# A nanobody against a bacterial DNA alkylation repair enzyme

The starting design was a 123-residue nanobody that lay across helices and neighbouring loops of a bacterial DNA alkylation repair enzyme. All structures and binding outcomes here were computed, and none was measured.

Target sequence: MAHFLDDDYDSAYPEMVAGLRSEEYYVNMMIAWYFATALAKQYESVLPYIEGKRLDDWTHNKAIQKSVESYRITDGQKKYLKSLKIARR

Starting nanobody: EVQLVESGGGLVQAGGSLRLFCAASGFTFDYYLDAWLRQAPGKRREWVATILNDGSTYYADSVKDRFTISRDNAKNTVSLQMNSLKPEDTAIYFCARLEYEFSGGGARFYEYWGQGTQVTVSS

Predicted structure:
């Protein structure tokens, strides 16, 4: 059965994706897109992964970038998500 | 549609070993990953291990160096070799597949899992 985070949402899938660590750009972009999509569909359930810094730094910031590009994310949510970016050193 | 069927679960003494299998059937996108997850009584389902298309593997800290995920592409099966089992490894183990595709400037994700297989590790 095919799901897209809506019908049988289970926090195990975000846990699985958040646990991946790769040197490959393509994999890290997939992770970032996954969390951006998940935030747009299940904001309250997924937000703790961003707040808890569960992703590596690059992927974390990329996920926020892709999230704020979404029309499904409200202006207030965009402002909050931007405040969660990991600062450059 | 993708179907996932787990097998190999059972009762094993602490310190023992067990090998789980997951048979996948149905349509598969160009990009996917396979994983094992588990759910202990009264707990949330937790991630155990992942294997990507390219064979790269990743493990939760709690099972690292004890569990090995592998895939046989010819048979479309995924395995989890579990060694040095502990009572805290007792759980229902689920095989999972995440399929994804990029199109139209976005991404689509499809999550599949099986019915699970029970692993019980006695002290």
């Amino acid at each position: 059965m095919a799901h897209f985070l809506d019908d049988d949402y289970d926090s195990a899938y975000p846990e699985m994706v958040a646990g991946l660590r790769s040197e490959e750009y393509y994999v890290n972009m997939m992770i970032a897109w996954y969390f951006a999509t998940a935030l747009a569909k299940q904001y309250e359930s997924v937000l703790p992964y961003i707040e808890g810094k569960r992703l590596d730094d690059w992927t974390h910031n990329k996920a926020i970038q892709k999230s704020v590009e979404s029309y499904r994310i409200t202006d207030g949510q965009k402002k909050y998500l931007k405040s969660l970016k990991i600062a450059r050193r | 549609e993708v179907q996932l069927v787990e097998s190999g679960g059972g009762l094993v003494q602490a310190g023992g070993s067990l090998r789980l299998f997951c048979a996948a059937s149905g349509f598969t996108f160009d990009y996917y990953l396979d994983a094992w997850l588990r759910q202990a009584p009264g707990k949330r389902r937790e991630w155990v291990a992942t294997i990507l298309n390219d064979g790269s593997t990743y493990y939760a800290d709690s099972v690292k160096d004890r569990f090995t995920i592998s895939r046989d592409n010819a048979k479309n099966t995924v395995s989890l070799q579990m060694n040095s089992l502990k009572p805290e490894d007792t759980a229902i183990y689920f095989c999972a597949r995440l399929e994804y595709e990029f199109s139209g400037g976005g991404a689509r994700f499809y999550e599949y899992w099986g019915q699970g297989t029970q692993v019980t590790v006695s002290s």

Numbering runs sequentially along each chain, without an antibody scheme. The binder's CDR3 spread Y100, F102, A107 and F109 over a largely hydrophobic helical face made of target Y26, M30, W33 and Y34, then ran past the target's N-terminus. CDR2 met target L20, R21 and V27. From the framework, L37 and W47 covered target A12 and M16, while R45 formed a salt bridge with target D10.

Each mutant was made from, and compared with, the best design so far, called the parent.

## 1. Y100→R + F102→Y

Following Y100→R + F102→Y, predicted affinity decreased sharply. In the parent, both CDR3 rings lay against target M30, and F102 also reached target Y26 and W33. The mutant could not be placed reliably. A new charge and a new hydroxyl may both be costly to bury there, but their effects could not be separated.

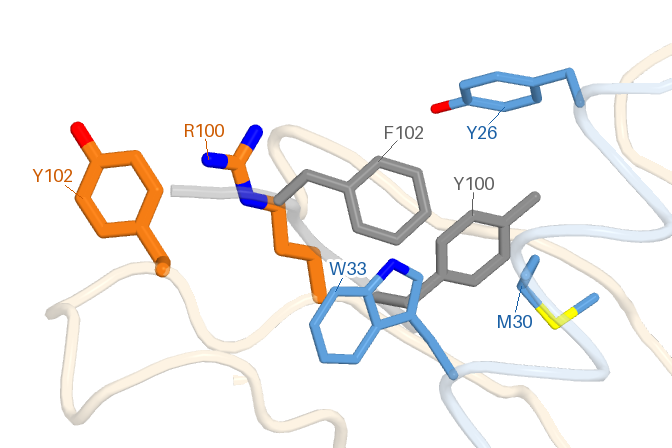
Y100→R + F102→Y laid onto the parent's pose near target Y26, M30 and W33, with old side chains gray, new ones orange and target residues blue. The close-ups each come from a single predicted structure, whose polar contacts are dashed; the text goes by what most predictions agree on, which may be fewer bonds.

## 2. Y100→R + A107→G

Y100→R + A107→G was predicted to bind more loosely than the parent. Binder Y100 had covered target M30, and the methyl of A107 had rested on target W33. Again no dependable pose emerged. Arginine may suit methionine poorly, while glycine removes the methyl and could loosen the loop.

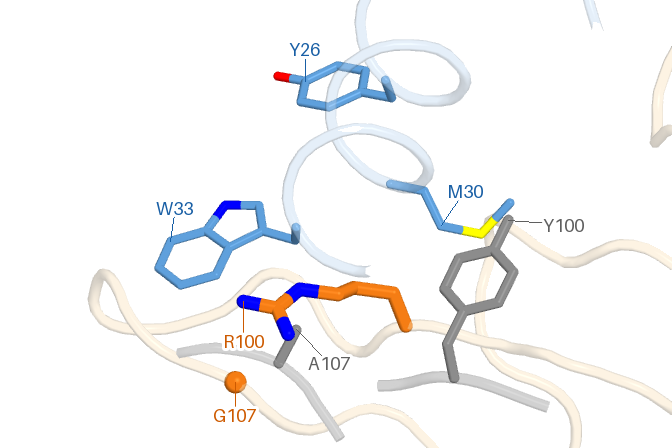
Y100→R + A107→G beside target Y26, M30 and W33.

## 3. Y58→A + Y112→L

The Y58→A + Y112→L mutant was predicted to bind better and became the parent. In CDR2, Y58 had lain against target L20 and R21, hydrogen-bonding to the latter's backbone; alanine only grazed target G19 and L20. In CDR3, L112 kept target A2 but gave up M1 and a backbone hydrogen bond to target Y13.

Those losses hardly explain a gain. Binder T50, however, acquired a hydrogen bond to the backbone of target M16, so CDR2 may have settled more comfortably.

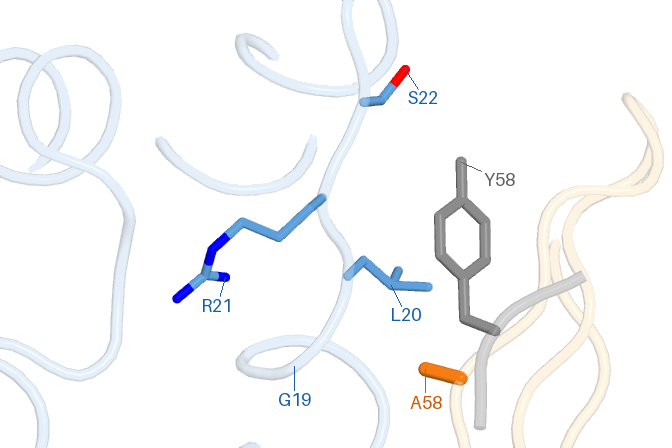
Y58→A beside target G19, L20, R21 and S22.

## 4. F109→L

In the F109→L mutant, the modelled interaction was weakened. The CDR3 phenylalanine had spanned target F4, M30, W33 and Y34, whereas leucine held only Y34. Binder F102 also came away from target M30 and W33. Hydrophobicity alone therefore seemed insufficient at a site that could take a broad, flat ring.

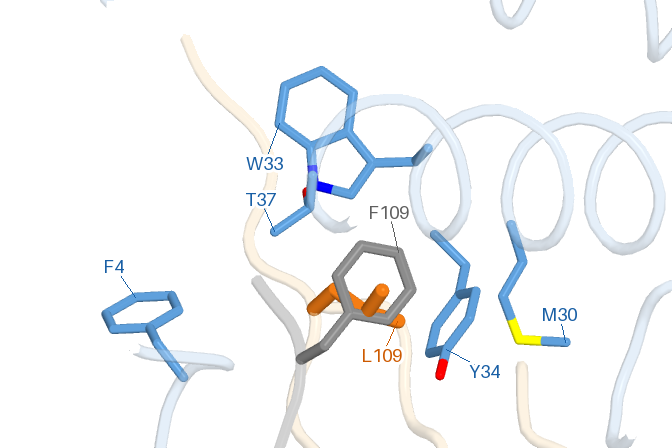
F109→L among target F4, M30, W33, Y34 and T37.

## 5. E111→H

Introduced into the parent, E111→H produced a gain in predicted binding and was kept. This CDR3 glutamate had touched target F4 and Y13 and hydrogen-bonded to target Y34. Histidine preserved that bond while fitting against target Y13, M16 and Y34. A polar ring that can stay neutral was probably easier to bury there than a carboxylate.

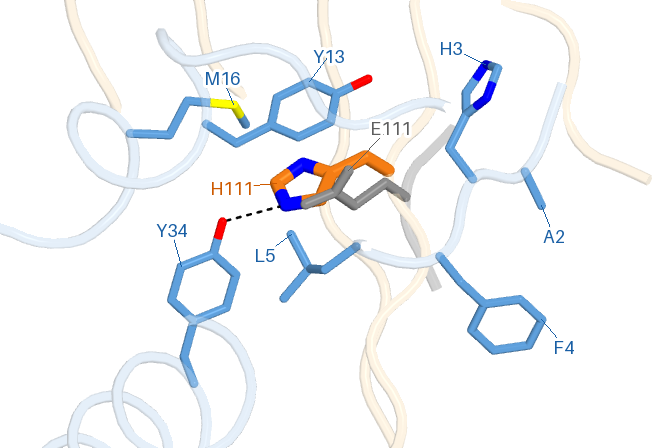
E111→H with target H3, F4, Y13, M16 and Y34.

## 6. Y100→V + F109→T

When Y100→V + F109→T went into the binder, computed affinity fell steeply. V100 still reached target M30, but T109 merely brushed target Y34 and T37, where phenylalanine had covered M30, W33 and Y34. Binder H111 also lost its hydrogen bond to target Y34. The short, branched side chains probably left the helical face poorly covered.

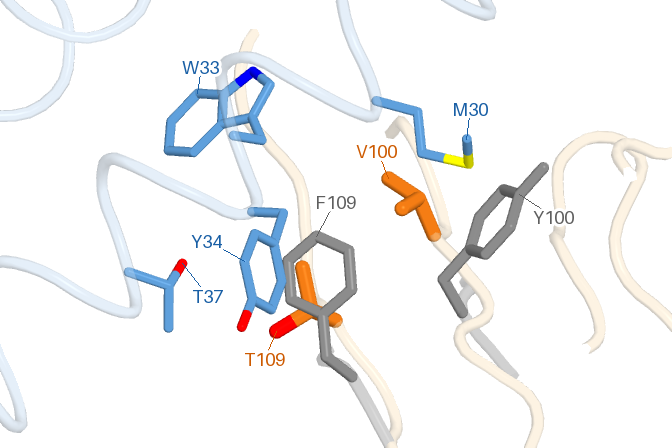
Y100→V + F109→T against target M30, W33, Y34 and T37.

## 7. S56→T + Y110→K

After S56→T + Y110→K, predicted affinity increased, and both changes were carried forward. In CDR2, S56 had no lasting contact, and threonine just reached target L20 and R21. CDR3 position 110 traded a glancing contact with target H3 for one with F4. Binder F102 gained target M29, but these small differences did not clearly explain the improvement.

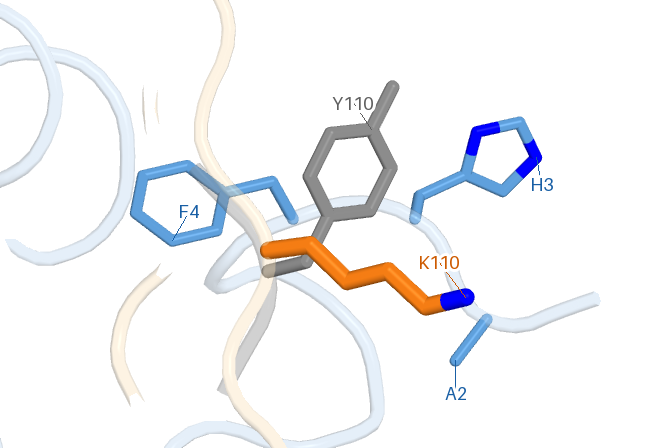
Y110→K near target A2, H3 and F4.

## 8. F109→L + K110→R + H111→A

F109→L + K110→R + H111→A came out far looser than the parent in the prediction, with no trustworthy pose. The parent's F109 had covered target M30, W33 and Y34, and its H111 had joined target Y13, M16 and Y34. Removing both rings plausibly mattered more than the conservative swap at binder K110, which had only skimmed target F4.

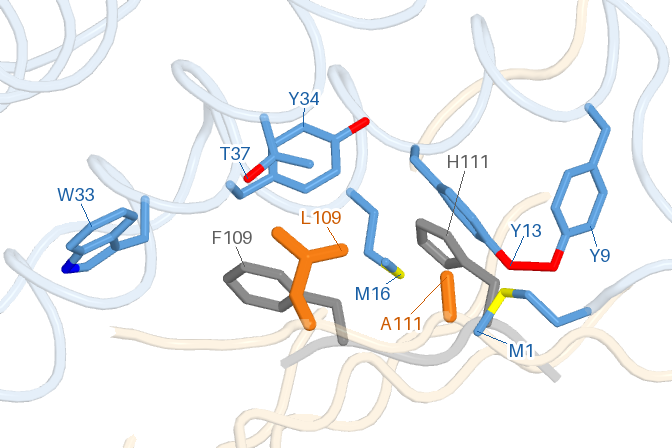
F109→L + H111→A near target Y13, M16, W33 and Y34.

## 9. Y100→L

The Y100→L mutant was predicted to bind much worse. Tyrosine had sat firmly on target M30, which leucine scarcely reached. Binder F102 also lost target Y26 and M29, and the salt bridge from binder R45 to target D10 disappeared. Aromatic rings pair well with methionine sulfur, and this single change suggested that the tyrosine also braced CDR3.

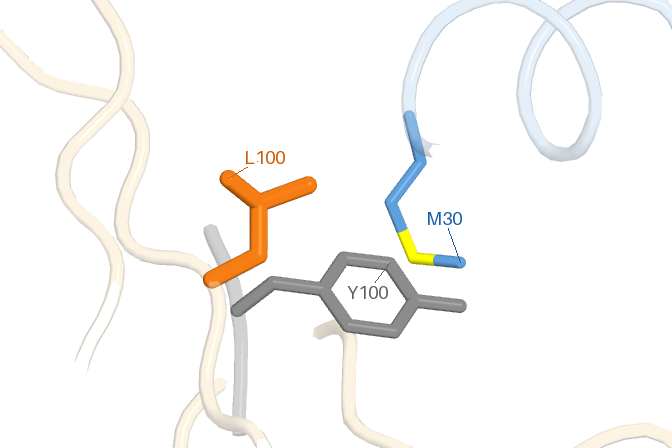
Y100→L beside target M30.

## 10. L52→M + Y100→N

With L52→M + Y100→N, the computed interaction was weakened. In CDR2, methionine retained leucine's contacts with target L20 and V27 and extended to M30. Binder N100, though, made no stable contact, and F102 left target Y26, M29 and M30. Reaching that methionine from elsewhere apparently could not replace the tyrosine.

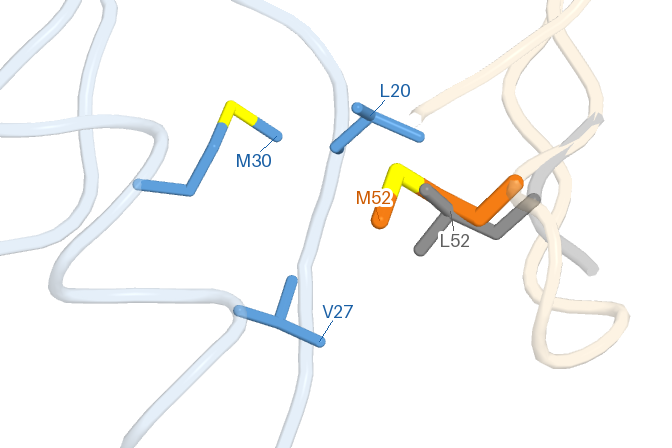
L52→M against target L20, V27 and M30.

## 11. L33→F + F102→V

In the parent background, L33→F + F102→V produced a loss in predicted binding. In CDR1, phenylalanine turned leucine's faint contacts with target M16, L20 and M30 into real packing. V102 kept target Y26 and M30, adding a backbone hydrogen bond to Y26, but lost M29 and W33. The smaller CDR3 footprint may have outweighed the additions, or binder F33 may have crowded its neighbours.

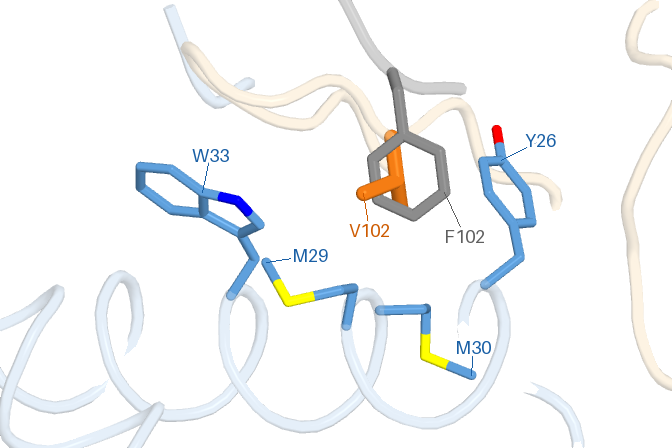
F102→V beside target Y26, M29, M30 and W33.

## 12. F109→R

When F109→R was introduced, modelled affinity fell a long way. Arginine lay along target Y34 and T37 but abandoned M30 and W33, and binder H111 lost its hydrogen bond to target Y34. Like leucine, it failed to reproduce the ring's coverage, and its charge probably added a desolvation cost.

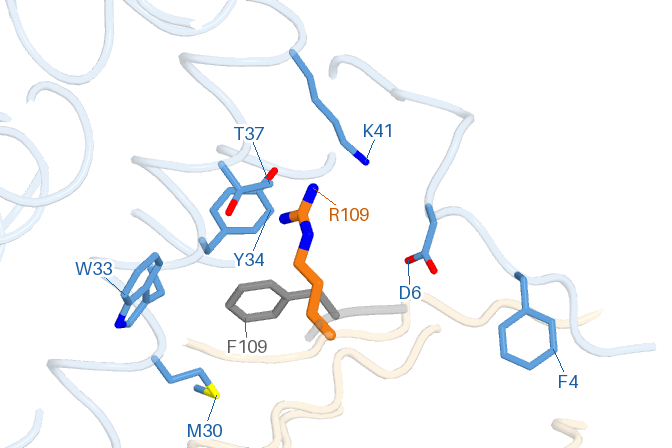
F109→R among target M30, W33, Y34 and T37.

## 13. A58→N + H111→P

Following A58→N + H111→P, expected affinity decreased greatly. Binder A58 had rested on target G19 and L20; asparagine kept G19 and hydrogen-bonded to its backbone. P111 retained only target Y13, losing M16 and the bond to Y34. Proline has no hydrogen-bond donor and constrains the backbone, making it the likelier cause, though it was not tested alone.

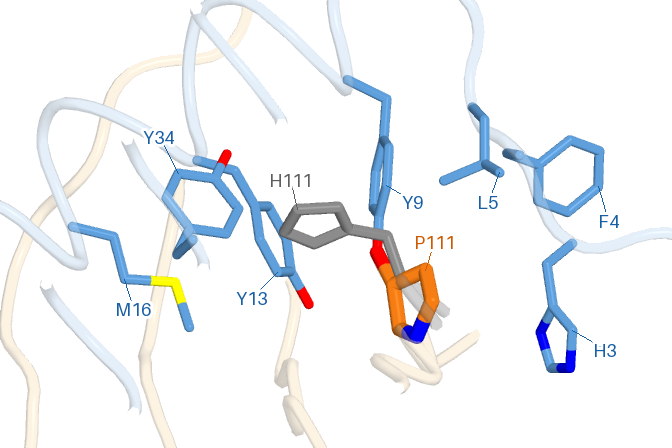
H111→P near target H3, Y13, M16 and Y34.

## 14. A107→V + K110→L

A107→V + K110→L was predicted to be about as tight as the parent and was not kept. Valine sat on target W33 as alanine had, and leucine, like lysine, only grazed target F4. Both CDR3 positions seemed tolerant of these swaps. Binder F102 lost target M29, M30 and W33 at no evident net cost, which the contacts did not explain.

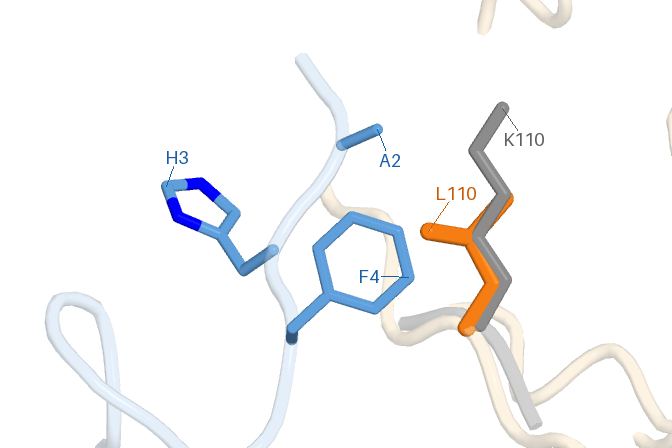
K110→L near target A2, H3 and F4.

## 15. K110→P + H111→E

The K110→P + H111→E mutant bound far worse in the model, and its pose shifted. Position 110 now brushed target Y13 instead of F4, while E111 held none of histidine's contacts with target Y13, M16 and Y34. Glutamate had bonded to target Y34 in earlier designs, so the adjacent proline may have bent the loop away.

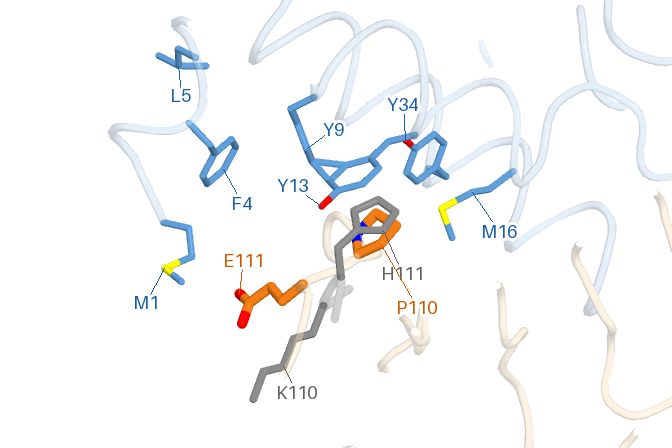
K110→P + H111→E near target F4, Y13, M16 and Y34.

## 16. T50→V + F102→T

In the T50→V + F102→T mutant, the predicted interaction was severely weakened, and no reliable pose was found. Valine lacks the hydroxyl with which CDR2's T50 could bond to the backbone of target M16. Threonine at 102 offers little of the surface that had covered target Y26, M29, M30 and W33. Either loss could have contributed.

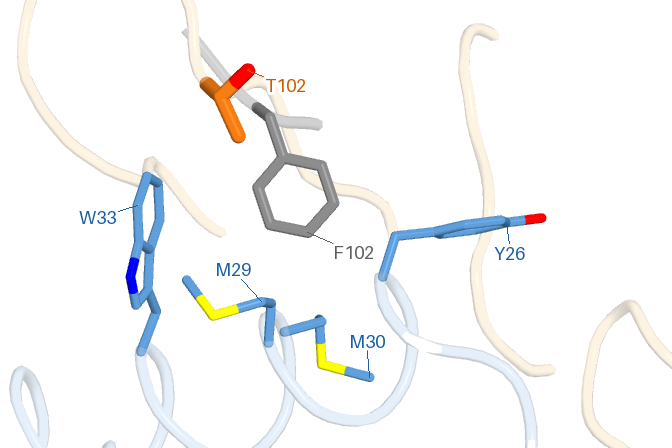
F102→T beside target Y26, M29, M30 and W33.

## 17. G105→S + A107→V + L112→Y

Added to the parent, G105→S + A107→V + L112→Y produced a gain in computed binding, and all three CDR3 changes were kept. L112 had by now no persistent contact, whereas the restored tyrosine lay on target M1 and A2. Position 105 still skimmed target W33 and 107 still rested on it, though binder F102 lost it. Renewed packing at the target's N-terminus was a plausible explanation, but was not isolated.

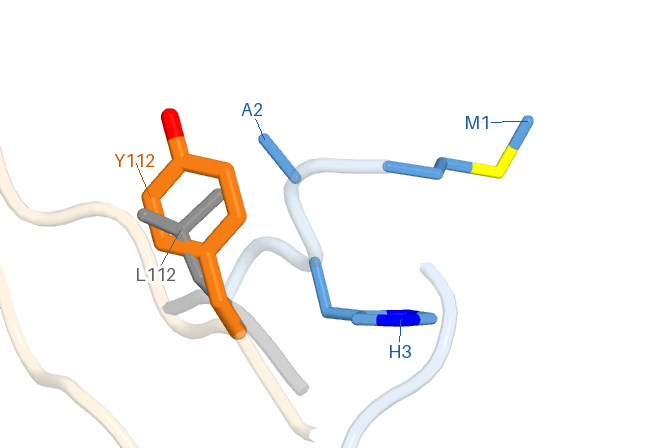
L112→Y against target M1, A2 and H3.

## 18. L98→V + V107→Q

With L98→V + V107→Q in the binder, predicted affinity fell. In CDR3, L98 had pressed against target Y34, while the shorter valine hardly reached it or target M16. Q107 stayed on target W33. Binder A96 and H111 both lost target M16, suggesting looser packing at the loop's base, although glutamine's polarity may also have mattered.

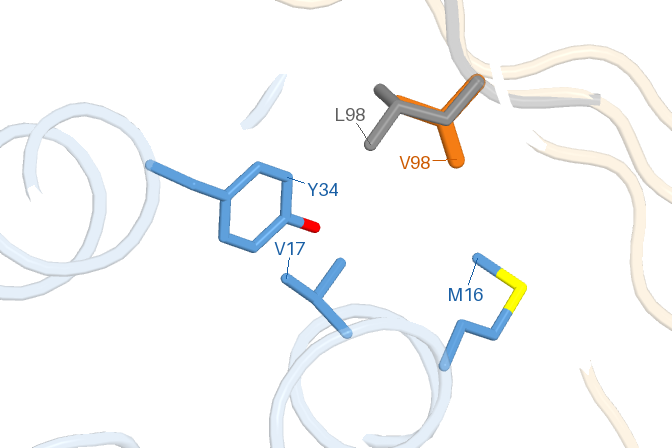
L98→V near target M16, V17 and Y34.

## 19. S105→G

After S105→G, predicted affinity was maintained, and the parent kept its serine. Either residue made only passing contact with target W33. This reversal suggested that the serine had contributed little to the gain in mutant 17.

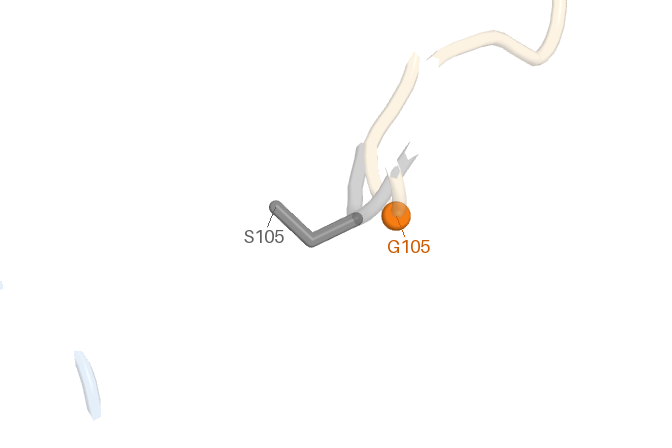
S105→G, with no target residue close enough to be drawn.

## The final design

Mutant 17 was the best overall, with a confidently modelled interface and far better predicted binding than the start. It carried S56→T + Y58→A + G105→S + A107→V + Y110→K + E111→H, with position 112 back at its original tyrosine.

Final nanobody: EVQLVESGGGLVQAGGSLRLFCAASGFTFDYYLDAWLRQAPGKRREWVATILNDGTTAYADSVKDRFTISRDNAKNTVSLQMNSLKPEDTAIYFCARLEYEFSGSGVRFKHYWGQGTQVTVSS

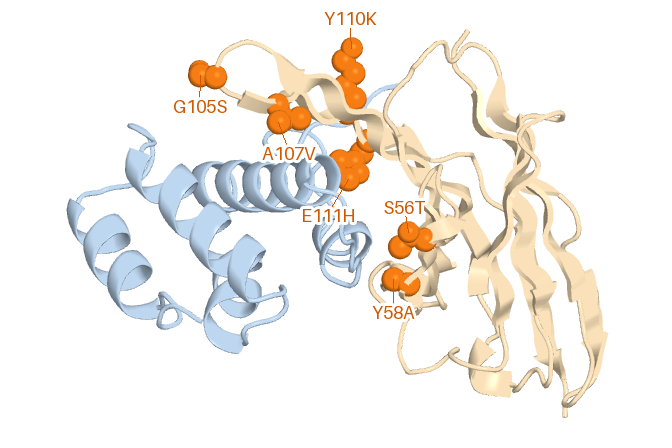
The final complex, with the target pale blue, the binder pale orange and side chains that differ from the start as orange spheres.

## What this target wants from a binder

The predictions favored aromatic CDR3 side chains over the target's hydrophobic helical face. Single changes supported binder Y100 on target M30, and binder F109 across target M30, W33 and Y34. Binder F102 also seemed preferred over target Y26, M29 and M30, although it was only replaced alongside other changes. At binder position 111, histidine was favored, combining packing on target Y13 and M16 with a hydrogen bond to Y34.

Around this core, the favored design had hydrophobic L98 on target Y34, V107 on target W33 and aromatic Y112 on the target's N-terminus. Its CDR2 paired a small A58 with T50, which bonded to the backbone of target M16. Framework L37, W47 and W113 and the R45 salt bridge completed the site, but were never varied.

Binder positions 105 and 110 looked more permissive. The predictions argued against smaller aliphatic or charged replacements at 100 and 109 and, less directly, against proline at 110 or 111 and a shorter side chain at 98.